# Covering the Ile43 to Tyr50 helix of a BolA family protein

## The surface and the starting contacts

The surface at stake is one face of a helix in the target, together with the helix end, loop and strand beside it. It mixes greasy and aromatic side chains with several positive charges, so a binder has to offer both hydrophobic packing and negative or polar groups. The target is a BolA family transcriptional regulator from Gammaproteobacteria, and the binder is a 93-residue helical miniprotein. All structures here are modelled, and every change in binding is a computed estimate, not a laboratory result.

Target sequence: MDPQQIEAILNDNLPLSFVKADGDGSHFQVIAVGDCFDGVSRIKKQKMIYGPLQEHISSGALHALTIKTFTEAQWQKDKKLMFPDLG

Starting binder sequence: GKEKAKEILKIAIKLAEKVFRKYGKGMGKAEKKFKEMLDILLKKGASPAEYYLIFFKILDEVEKFPDIDKEELDRFEEKLFEAMEELEKAMLQ

Structure prediction before any mutation:
């Protein structure tokens, strides 16, 4: 499975303003931005990302996933400090 | 590794059991089901991501209690996330 497949699945299933996946074919890091995360507990944010990907996790196509989520406001505040290369 | 992951998931199941005893009719069958899921994943050599799915199923069962105190649910979710973070560290190192 590749990063572009992860991005497409998440964009199709969540109202995100931005998503970026990077990885080595089995271990992936995901940044997901959207106001759908506003007021949502940390464990539920993880569940929101894992849910659309569950079939690929169960099949073994997606081995490990590290997730960072942001509201739009938090993303605008933090992106230039944390992820200068995305900008 | 796998032994630390097993320990962490058993802790998460025990956190859910405390909530079920207070608000539910008991967790007997649910606890057995979660332990059986964990055993299956350990035997098949499951991916780190597959273990995280157990956390989400645990949360689903706890959220079904209509009269759970909001602050108690928040604390449970926080403790569950902390356990998930510990599992992530144990599986990815």
């Amino acid at each position: 499975m590749d990063p572009q497949q992860i991005e497409a699945i998440l964009n199709d299933n969540l109202p995100l303003s931005f998503v970026k996946a990077d990885g080595d074919g089995s271990h992936f890091q995901v940044i997901a931005v959207g106001d759908c995360f506003d007021g949502v507990s940390r464990i539920k944010k993880q569940k929101m990302i894992y849910g659309p990907l569950q079939e690929h996790i169960s099949s073994g196509a997606l081995h490990a996933l590290t997730i960072k989520t942001f509201t739009e406001a938090q993303w605008q505040k933090d992106k230039k400090l944390m992820f200068p290369d995305l900008g | 590794g796998k032994e630390k992951a097993k320990e962490i998931l058993k802790i998460a199941i025990k956190l859910a059991e405390k909530v079920f005893r207070k608000y539910g009719k008991g967790m007997g069958k649910a606890e057995k089901k979660f332990k059986e899921m964990l055993d299956i994943l350990l035997k098949k050599g499951a991916s780190p991501a597959e273990y995280y799915l157990i956390f989400f199923k645990i949360l689903d069962e706890v959220e079904k209690f209509p009269d759970i105190d909001k602050e108690e649910l928040d604390r449970f979710e926080e403790k569950l996330f902390e356990a998930m973070e510990e599992l992530e560290k144990a599986m990815l190192q």

Two binder helices make the contacts. On helix 3, Phe56 packs against the target's Ile43, Gln46, Lys47 and Tyr50, Leu53 reaches the target's Gln54 and Ile57, and Ala49 sits by the target's Ile57 and His63. On helix 4, Phe81 and Met84 cover the target's Ile43 and Gln46. Around them, binder acids Asp60, Glu63, Glu77 and Glu78 pair with the target's Lys47, Lys44 and Arg42.

## Helices 3 and 4 over Ile43

The first step combines Y52F, F56M, E77H and F81S. The predicted effect is negative, and the starting design remains the best design so far. Phe52 still packs on the target's Tyr50, but Met56 loses the target's Gln46, and His77 gives up a hydrogen bond to the target's Ser41 and a salt bridge with its Lys44. Ser81 keeps Arg42 and hydrogen-bonds to the backbone of Ile43, without the packing Phe81 had there. Lost hydrophobic cover is a likely factor, though the four mutations cannot be separated.

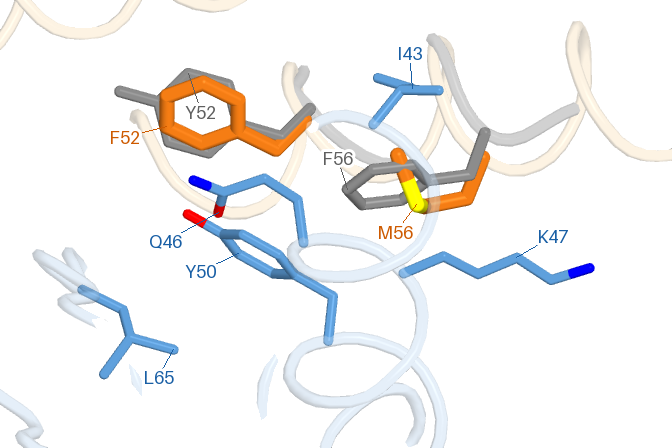
Binder mutations F56M and Y52F near the target's Ile43, Gln46, Lys47, Tyr50 and Leu65, with the old side chains gray, the new ones orange and the target's residues blue. Here and below, any dashes link polar atoms that lie close in one sampled model; the description keeps to bonds found in a majority of the models.

The next step tries S47E, D60Q, E77Q and M84L. This variant underperforms in silico by a wide margin and is set aside. The model finds no trustworthy placement for it, so its new contacts cannot be read. In the best design so far, Asp60 and Glu77 form salt bridges with the target's Lys47 and Lys44; glutamine is neutral and cannot replace them, which may contribute.

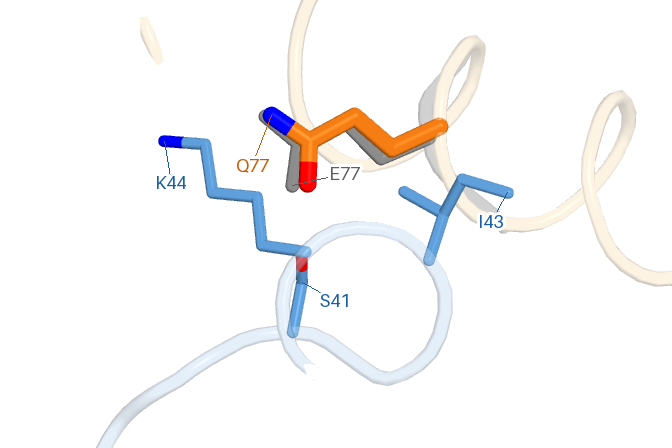
Binder mutation E77Q laid onto the earlier design's pose, beside the target's Ser41, Ile43 and Lys44.

F81Y is tested alone. Its predicted effect is close to nil, and the design is not carried forward. Tyr81 packs on the same target residues as Phe81 did, Arg42, Ile43 and Gln46. The two side chains share an aromatic ring, which probably explains the similar result.

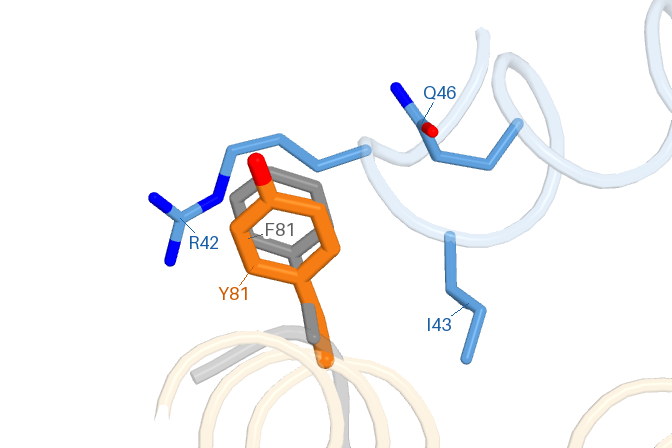
Binder mutation F81Y against the target's Arg42, Ile43 and Gln46.

## Around Tyr50 and the helix 4 face

Y52S replaces a large aromatic residue on helix 3 with a small polar one. It outperforms the best design so far in silico and takes its place. Ser52 still touches the target's Tyr50. Elsewhere, binder Ser47 gains a hydrogen bond to the backbone of the target's His63 and Glu88 gains one to Tyr50, while Met84 lets go of Tyr50. The smaller side chain may leave room for this polar rearrangement.

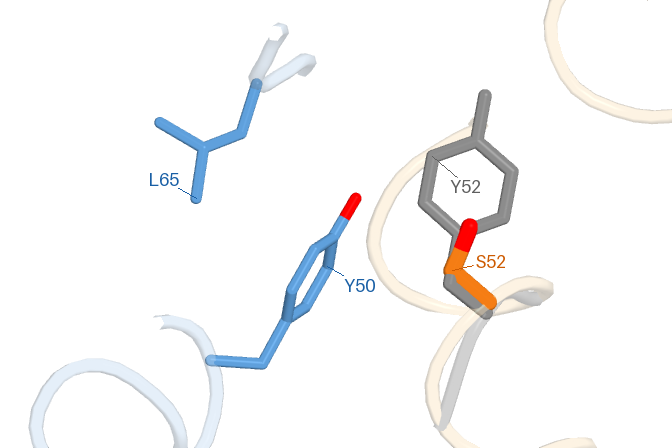
Binder mutation Y52S near the target's Tyr50 and Leu65.

F55K changes a helix 3 residue that has no steady contact with the target. The prediction is unfavorable, so the Y52S design stays in front. Lys55 does reach the target, packing on Ile43 and hydrogen-bonding to Gln46, and binder Leu80 also gains Ile43. In exchange, Met84 loses both of those target residues and Glu77 loses its packing on Ser41. Adding a positive charge to a surface already rich in lysine and arginine is a plausible reason.

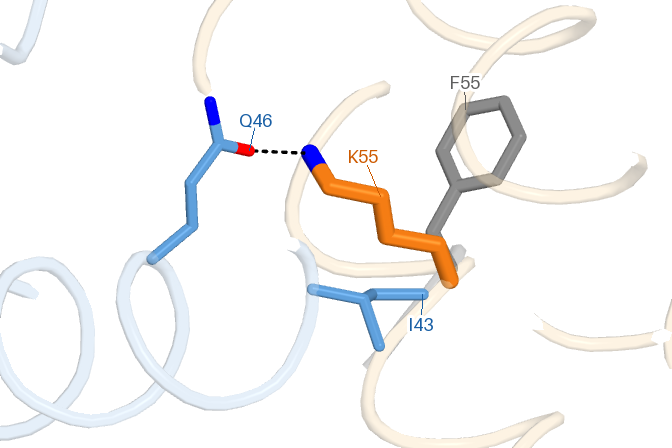
Binder mutation F55K near the target's Ile43 and Gln46.

E50Q, F81Y, E85M and E88Q now go in together. The predicted effect is positive, and this becomes the best design so far. Gln50 keeps its packing on the target's Ile57 and adds hydrogen bonds to the backbone of Ile57 and Ser58. Met85 newly packs on Gln46, Tyr81 repeats the contacts of Phe81, and Gln88 keeps the hydrogen bond to Tyr50. The added contacts at positions 50 and 85 may help, but no single mutation can be given the credit.

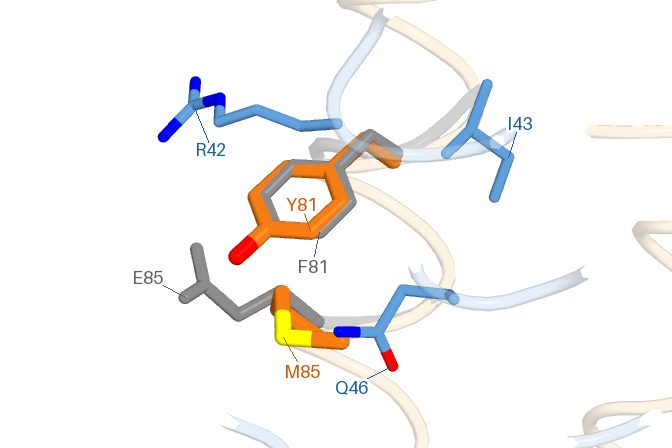
Binder mutations F81Y and E85M near the target's Arg42, Ile43 and Gln46.

## The charged rim and Leu80

E63Q removes a negative charge from helix 3. The variant performs about as well as its parent in silico, and the parent is kept. Glu63 forms a salt bridge with the target's Lys44, whereas Gln63 makes only slight contact with it. This particular salt bridge seems to add little to the predicted binding, perhaps because Glu77 also pairs with Lys44.

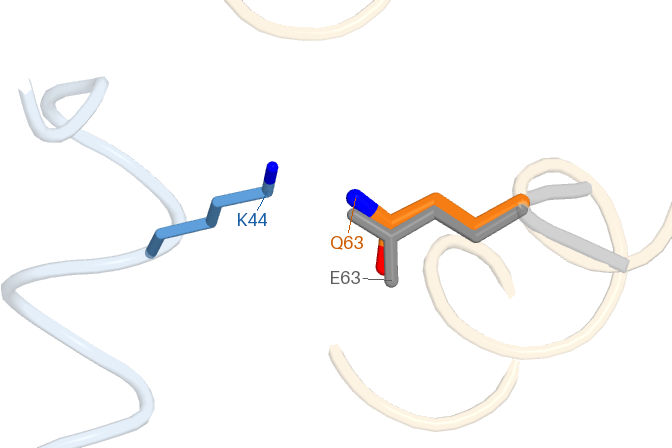
Binder mutation E63Q beside the target's Lys44.

L80A trims a helix 4 side chain at the edge of the interface. It underperforms in silico and is not kept. Both Leu80 and Ala80 make only marginal contact with the target's Ile43, so the listed contacts do not explain the loss.

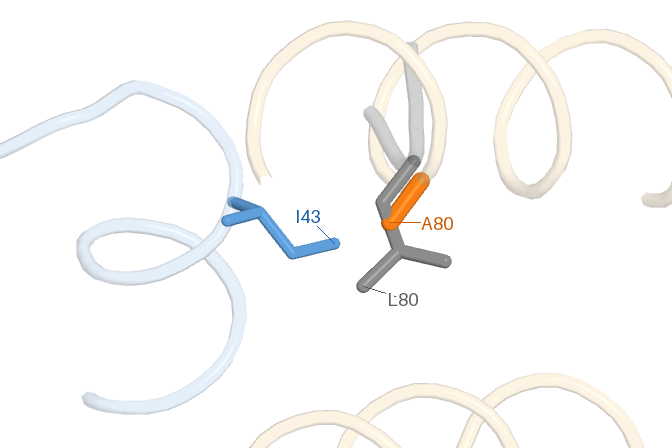
Binder mutation L80A near the target's Ile43.

The following step joins K44N, L53V, F56M and L80R, all in the binder. The predicted effect is strongly negative, and the best design so far is unchanged. The whole pose shifts. Met56 loses the target's Ile43, and Arg80 hydrogen-bonds to Gln46. Val53 keeps Gln54 and Ile57 and adds Tyr50, while Asn44 loses a faint touch on Ser58. Binder Glu63 swaps the target's Lys44 for Lys47, and Glu77 drops its polar contacts with Ser41 and Lys44. New contacts from Gln88 to Ala64 and the backbone of Leu65 do not compensate. Less hydrophobic cover over Ile43 may matter, but the shift blurs any single cause.

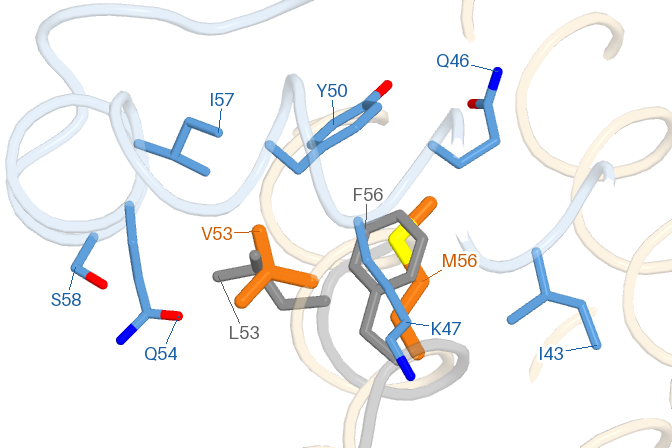
Binder mutations F56M and L53V near the target's Ile43, Gln46, Lys47, Tyr50, Gln54, Ile57 and Ser58.

A49K, Q50M, L80E and Y81F come next. This design falls far behind in silico and is dropped. No dependable pose emerges, so only the earlier contacts can be discussed: Ala49 lies against the target's Ile57 and bonds backbone to backbone with His63, and Gln50 hydrogen-bonds to the backbone of Ile57 and Ser58. Since phenylalanine and tyrosine at 81 scarcely differ when exchanged alone in the starting design, the trouble more likely lies in the other three mutations.

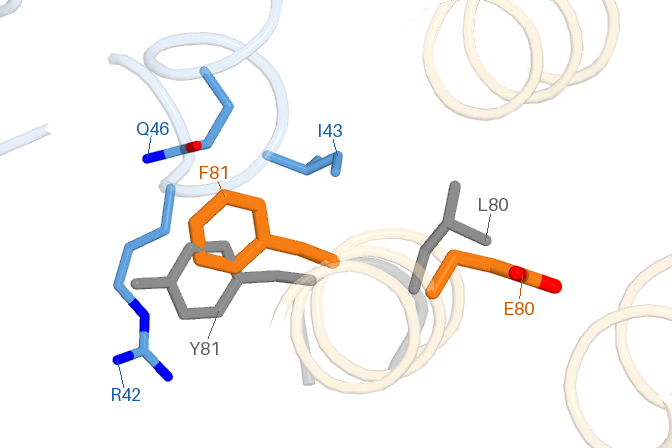
Binder mutations Y81F and L80E laid onto the earlier design's pose, near the target's Arg42, Ile43 and Gln46.

## The aromatic positions and the helix 3 start

F56Y, L59V, E63D and Y81G are made together. The result is far worse in prediction, and the parent stays. Tyr56 gains a hydrogen bond to the target's Gln54 but loses Ile43 and Gln46. Val59 and Asp63 keep the contacts of the residues they replace, and Gly81 barely grazes Arg42 and Ile43. Glycine has no side chain to cover this patch, a likely part of the loss. New contacts from binder Ser52, Glu77 and Leu80 do not rescue the design.

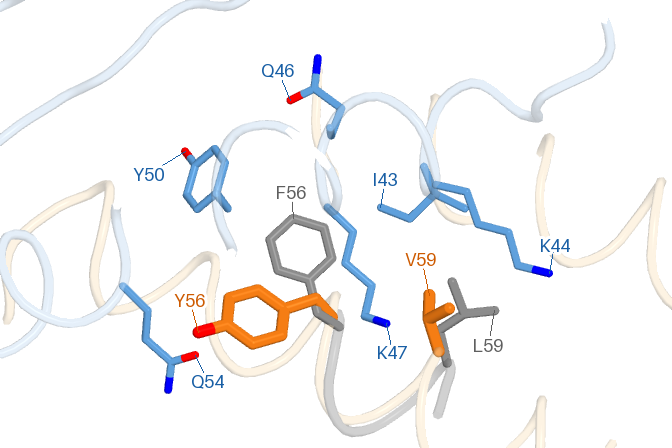
Binder mutations F56Y and L59V near the target's Ile43, Lys44, Gln46, Lys47, Tyr50 and Gln54.

A49M, E77P, Y81V and Q88D form the next set. Again the variant underperforms in silico by a large margin, leaving the best design so far in place. The model offers no pose firm enough to read. What is at risk is clear from the parent: Ala49 by Ile57 and His63, Glu77 with Ser41 and Lys44, Tyr81 over Ile43, and Gln88 bonded to Tyr50. Proline tends to disrupt helices, so E77P is one suspect among four.

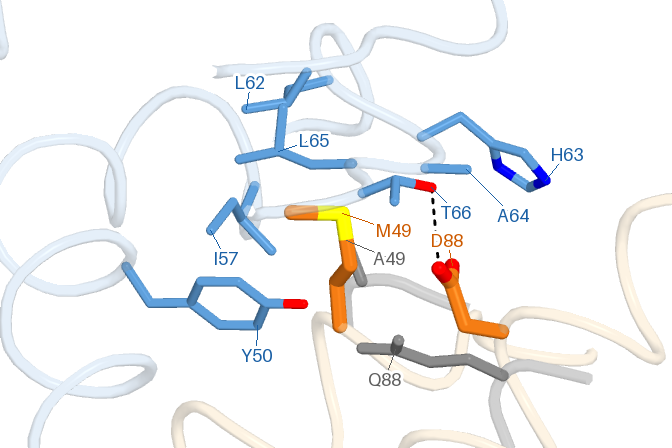
Binder mutations A49M and Q88D near the target's Tyr50, Ile57, Leu62, His63, Ala64, Leu65 and Thr66.

S52D, L53P, E63M and Y81W follow. The prediction is much poorer, and nothing is carried forward. Asp52 gains a hydrogen bond to the target's Tyr50, but Gln88 loses its own. Pro53 drops Ile57 and hardly meets Gln54, Met63 packs on Lys44 without a salt bridge, and Trp81 loses Gln46. A proline within helix 3 is a plausible contributor, though not an isolated one.

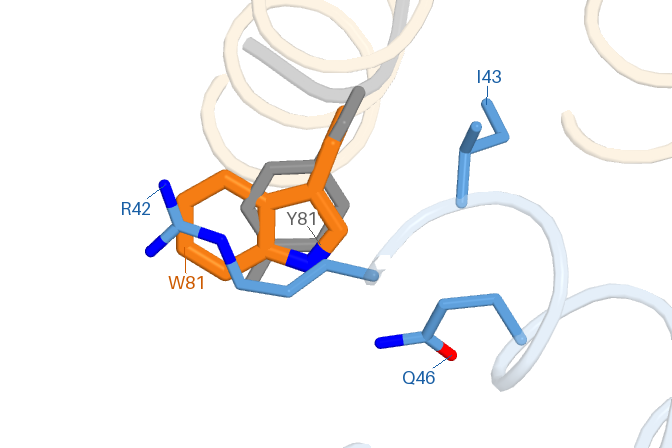
Binder mutation Y81W near the target's Arg42, Ile43 and Gln46.

S47L, A49V, L80A and Y81V are combined next. The predicted effect is heavily negative, so the parent remains. Val49 touches more of the target than Ala49, adding Tyr50, His63, Ala64 and Leu65, and Leu47 packs on Gly60 and His63. Yet Leu47 cannot make the side-chain hydrogen bond that Ser47 had, Val81 loses Gln46, Glu77 loses its salt bridge with Lys44, and Met84 loses Ile43. L80A is unfavorable by itself, so it may account for part of the drop.

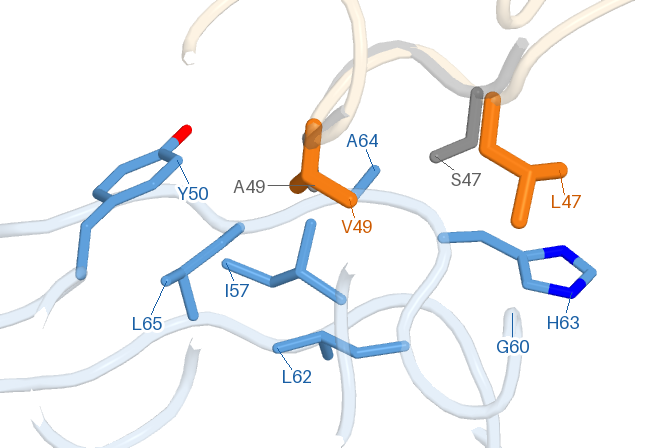
Binder mutations A49V and S47L near the target's Tyr50, Ile57, Gly60, Leu62, His63, Ala64 and Leu65.

The set Q50V, L59Y, E63I and Y81W underperforms in silico, and the best design so far holds. Val50 still packs on the target's Ile57 but has no polar group to bond the backbone there. Tyr59 trades Lys44 for Lys47, Ile63 loses Lys44, and Glu77 loses its salt bridge with that same lysine. Trp81 again misses Gln46. Fewer polar and charged links may explain the result, with the shares unknown.

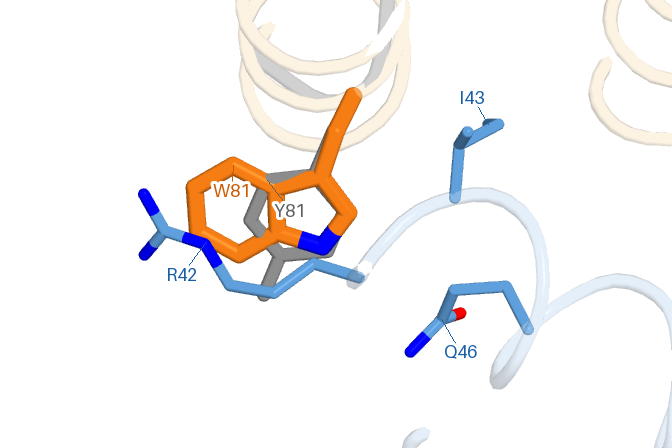
Binder mutation Y81W, from the set with L59Y, near the target's Arg42, Ile43 and Gln46.

## Helix 1 and the His63 corner

I11K lies on helix 1, away from the interface. The predicted effect is negligible, and the mutation is not adopted. Neither Ile11 nor Lys11 has a steady contact with the target, which fits the lack of change.

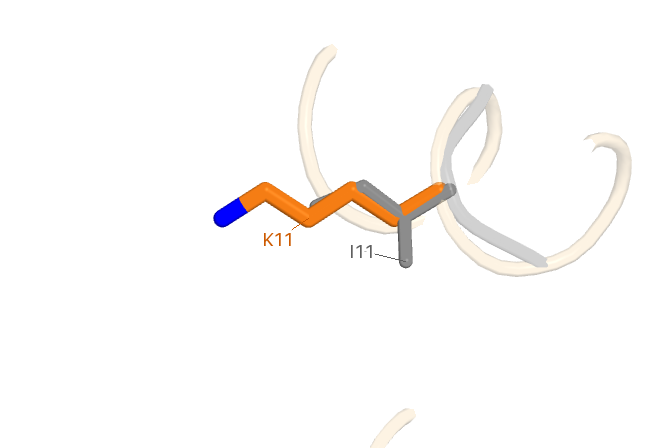
Binder mutation I11K on helix 1, where no target residue is close enough to be drawn.

P48A sits where helix 3 begins. In silico it roughly matches the best design so far, which is retained. Pro48 packs on the target's His63 and Ala64; Ala48 instead bonds through its backbone to the backbone of His63, and neighboring Ala49 now packs on His63. One kind of contact appears to make up for the other.

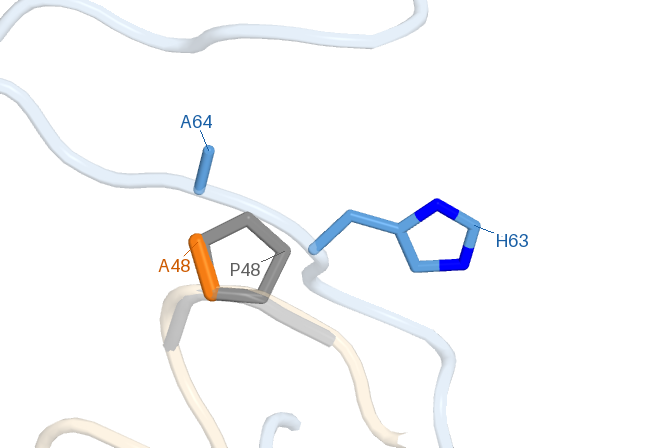
Binder mutation P48A near the target's His63 and Ala64.

The overall best is therefore the design carrying Y52S, E50Q, F81Y, E85M and E88Q, which is predicted to bind better than the start.

Final binder sequence: GKEKAKEILKIAIKLAEKVFRKYGKGMGKAEKKFKEMLDILLKKGASPAQYSLIFFKILDEVEKFPDIDKEELDRFEEKLYEAMMELQKAMLQ

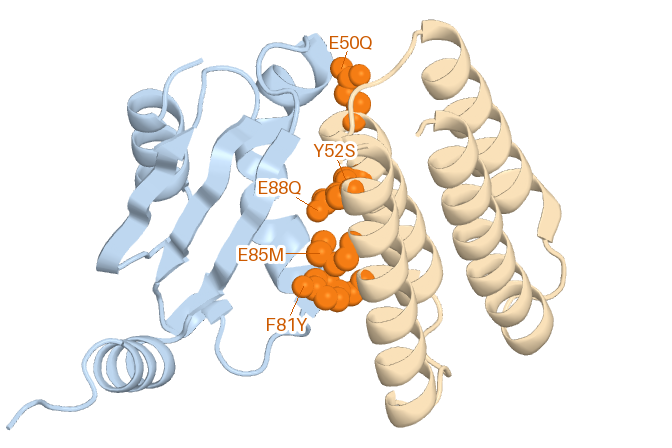
The whole final complex, with the target pale blue, the binder pale orange and the side chains that differ from the start shown as orange spheres.

## What this target wants from a binder

The predictions favor a hydrophobic core over the target's Ile43, Gln46 and Tyr50, edged with polar and acidic groups. At binder position 81 an aromatic ring suits: phenylalanine and tyrosine are nearly equal, while serine, glycine, valine and tryptophan appear only in losing sets. Phe56 and Leu53 look worth keeping, though their replacements were never tested alone. Leu80 and Phe55 have clearer support, since L80A and F55K each do harm alone.

Next to the target's Tyr50, small, polar Ser52 is favored over tyrosine. Gln50, Met85 and Gln88 belong to a winning set, but their separate worth is unknown. Ala49 seems best left small, as lysine, methionine and valine there all occur in badly losing sets.

Glu77 is the acid to preserve, with the caution that its substitutes always came with other mutations; Glu63 appears dispensable. Positions 48 and 11 tolerate the single changes tried. The predictions advise against extra positive charge facing the target's lysines and arginine, and against stripping side chains from the Ile43 patch. Proline inside the binding helices also looks risky, though it was never tested alone.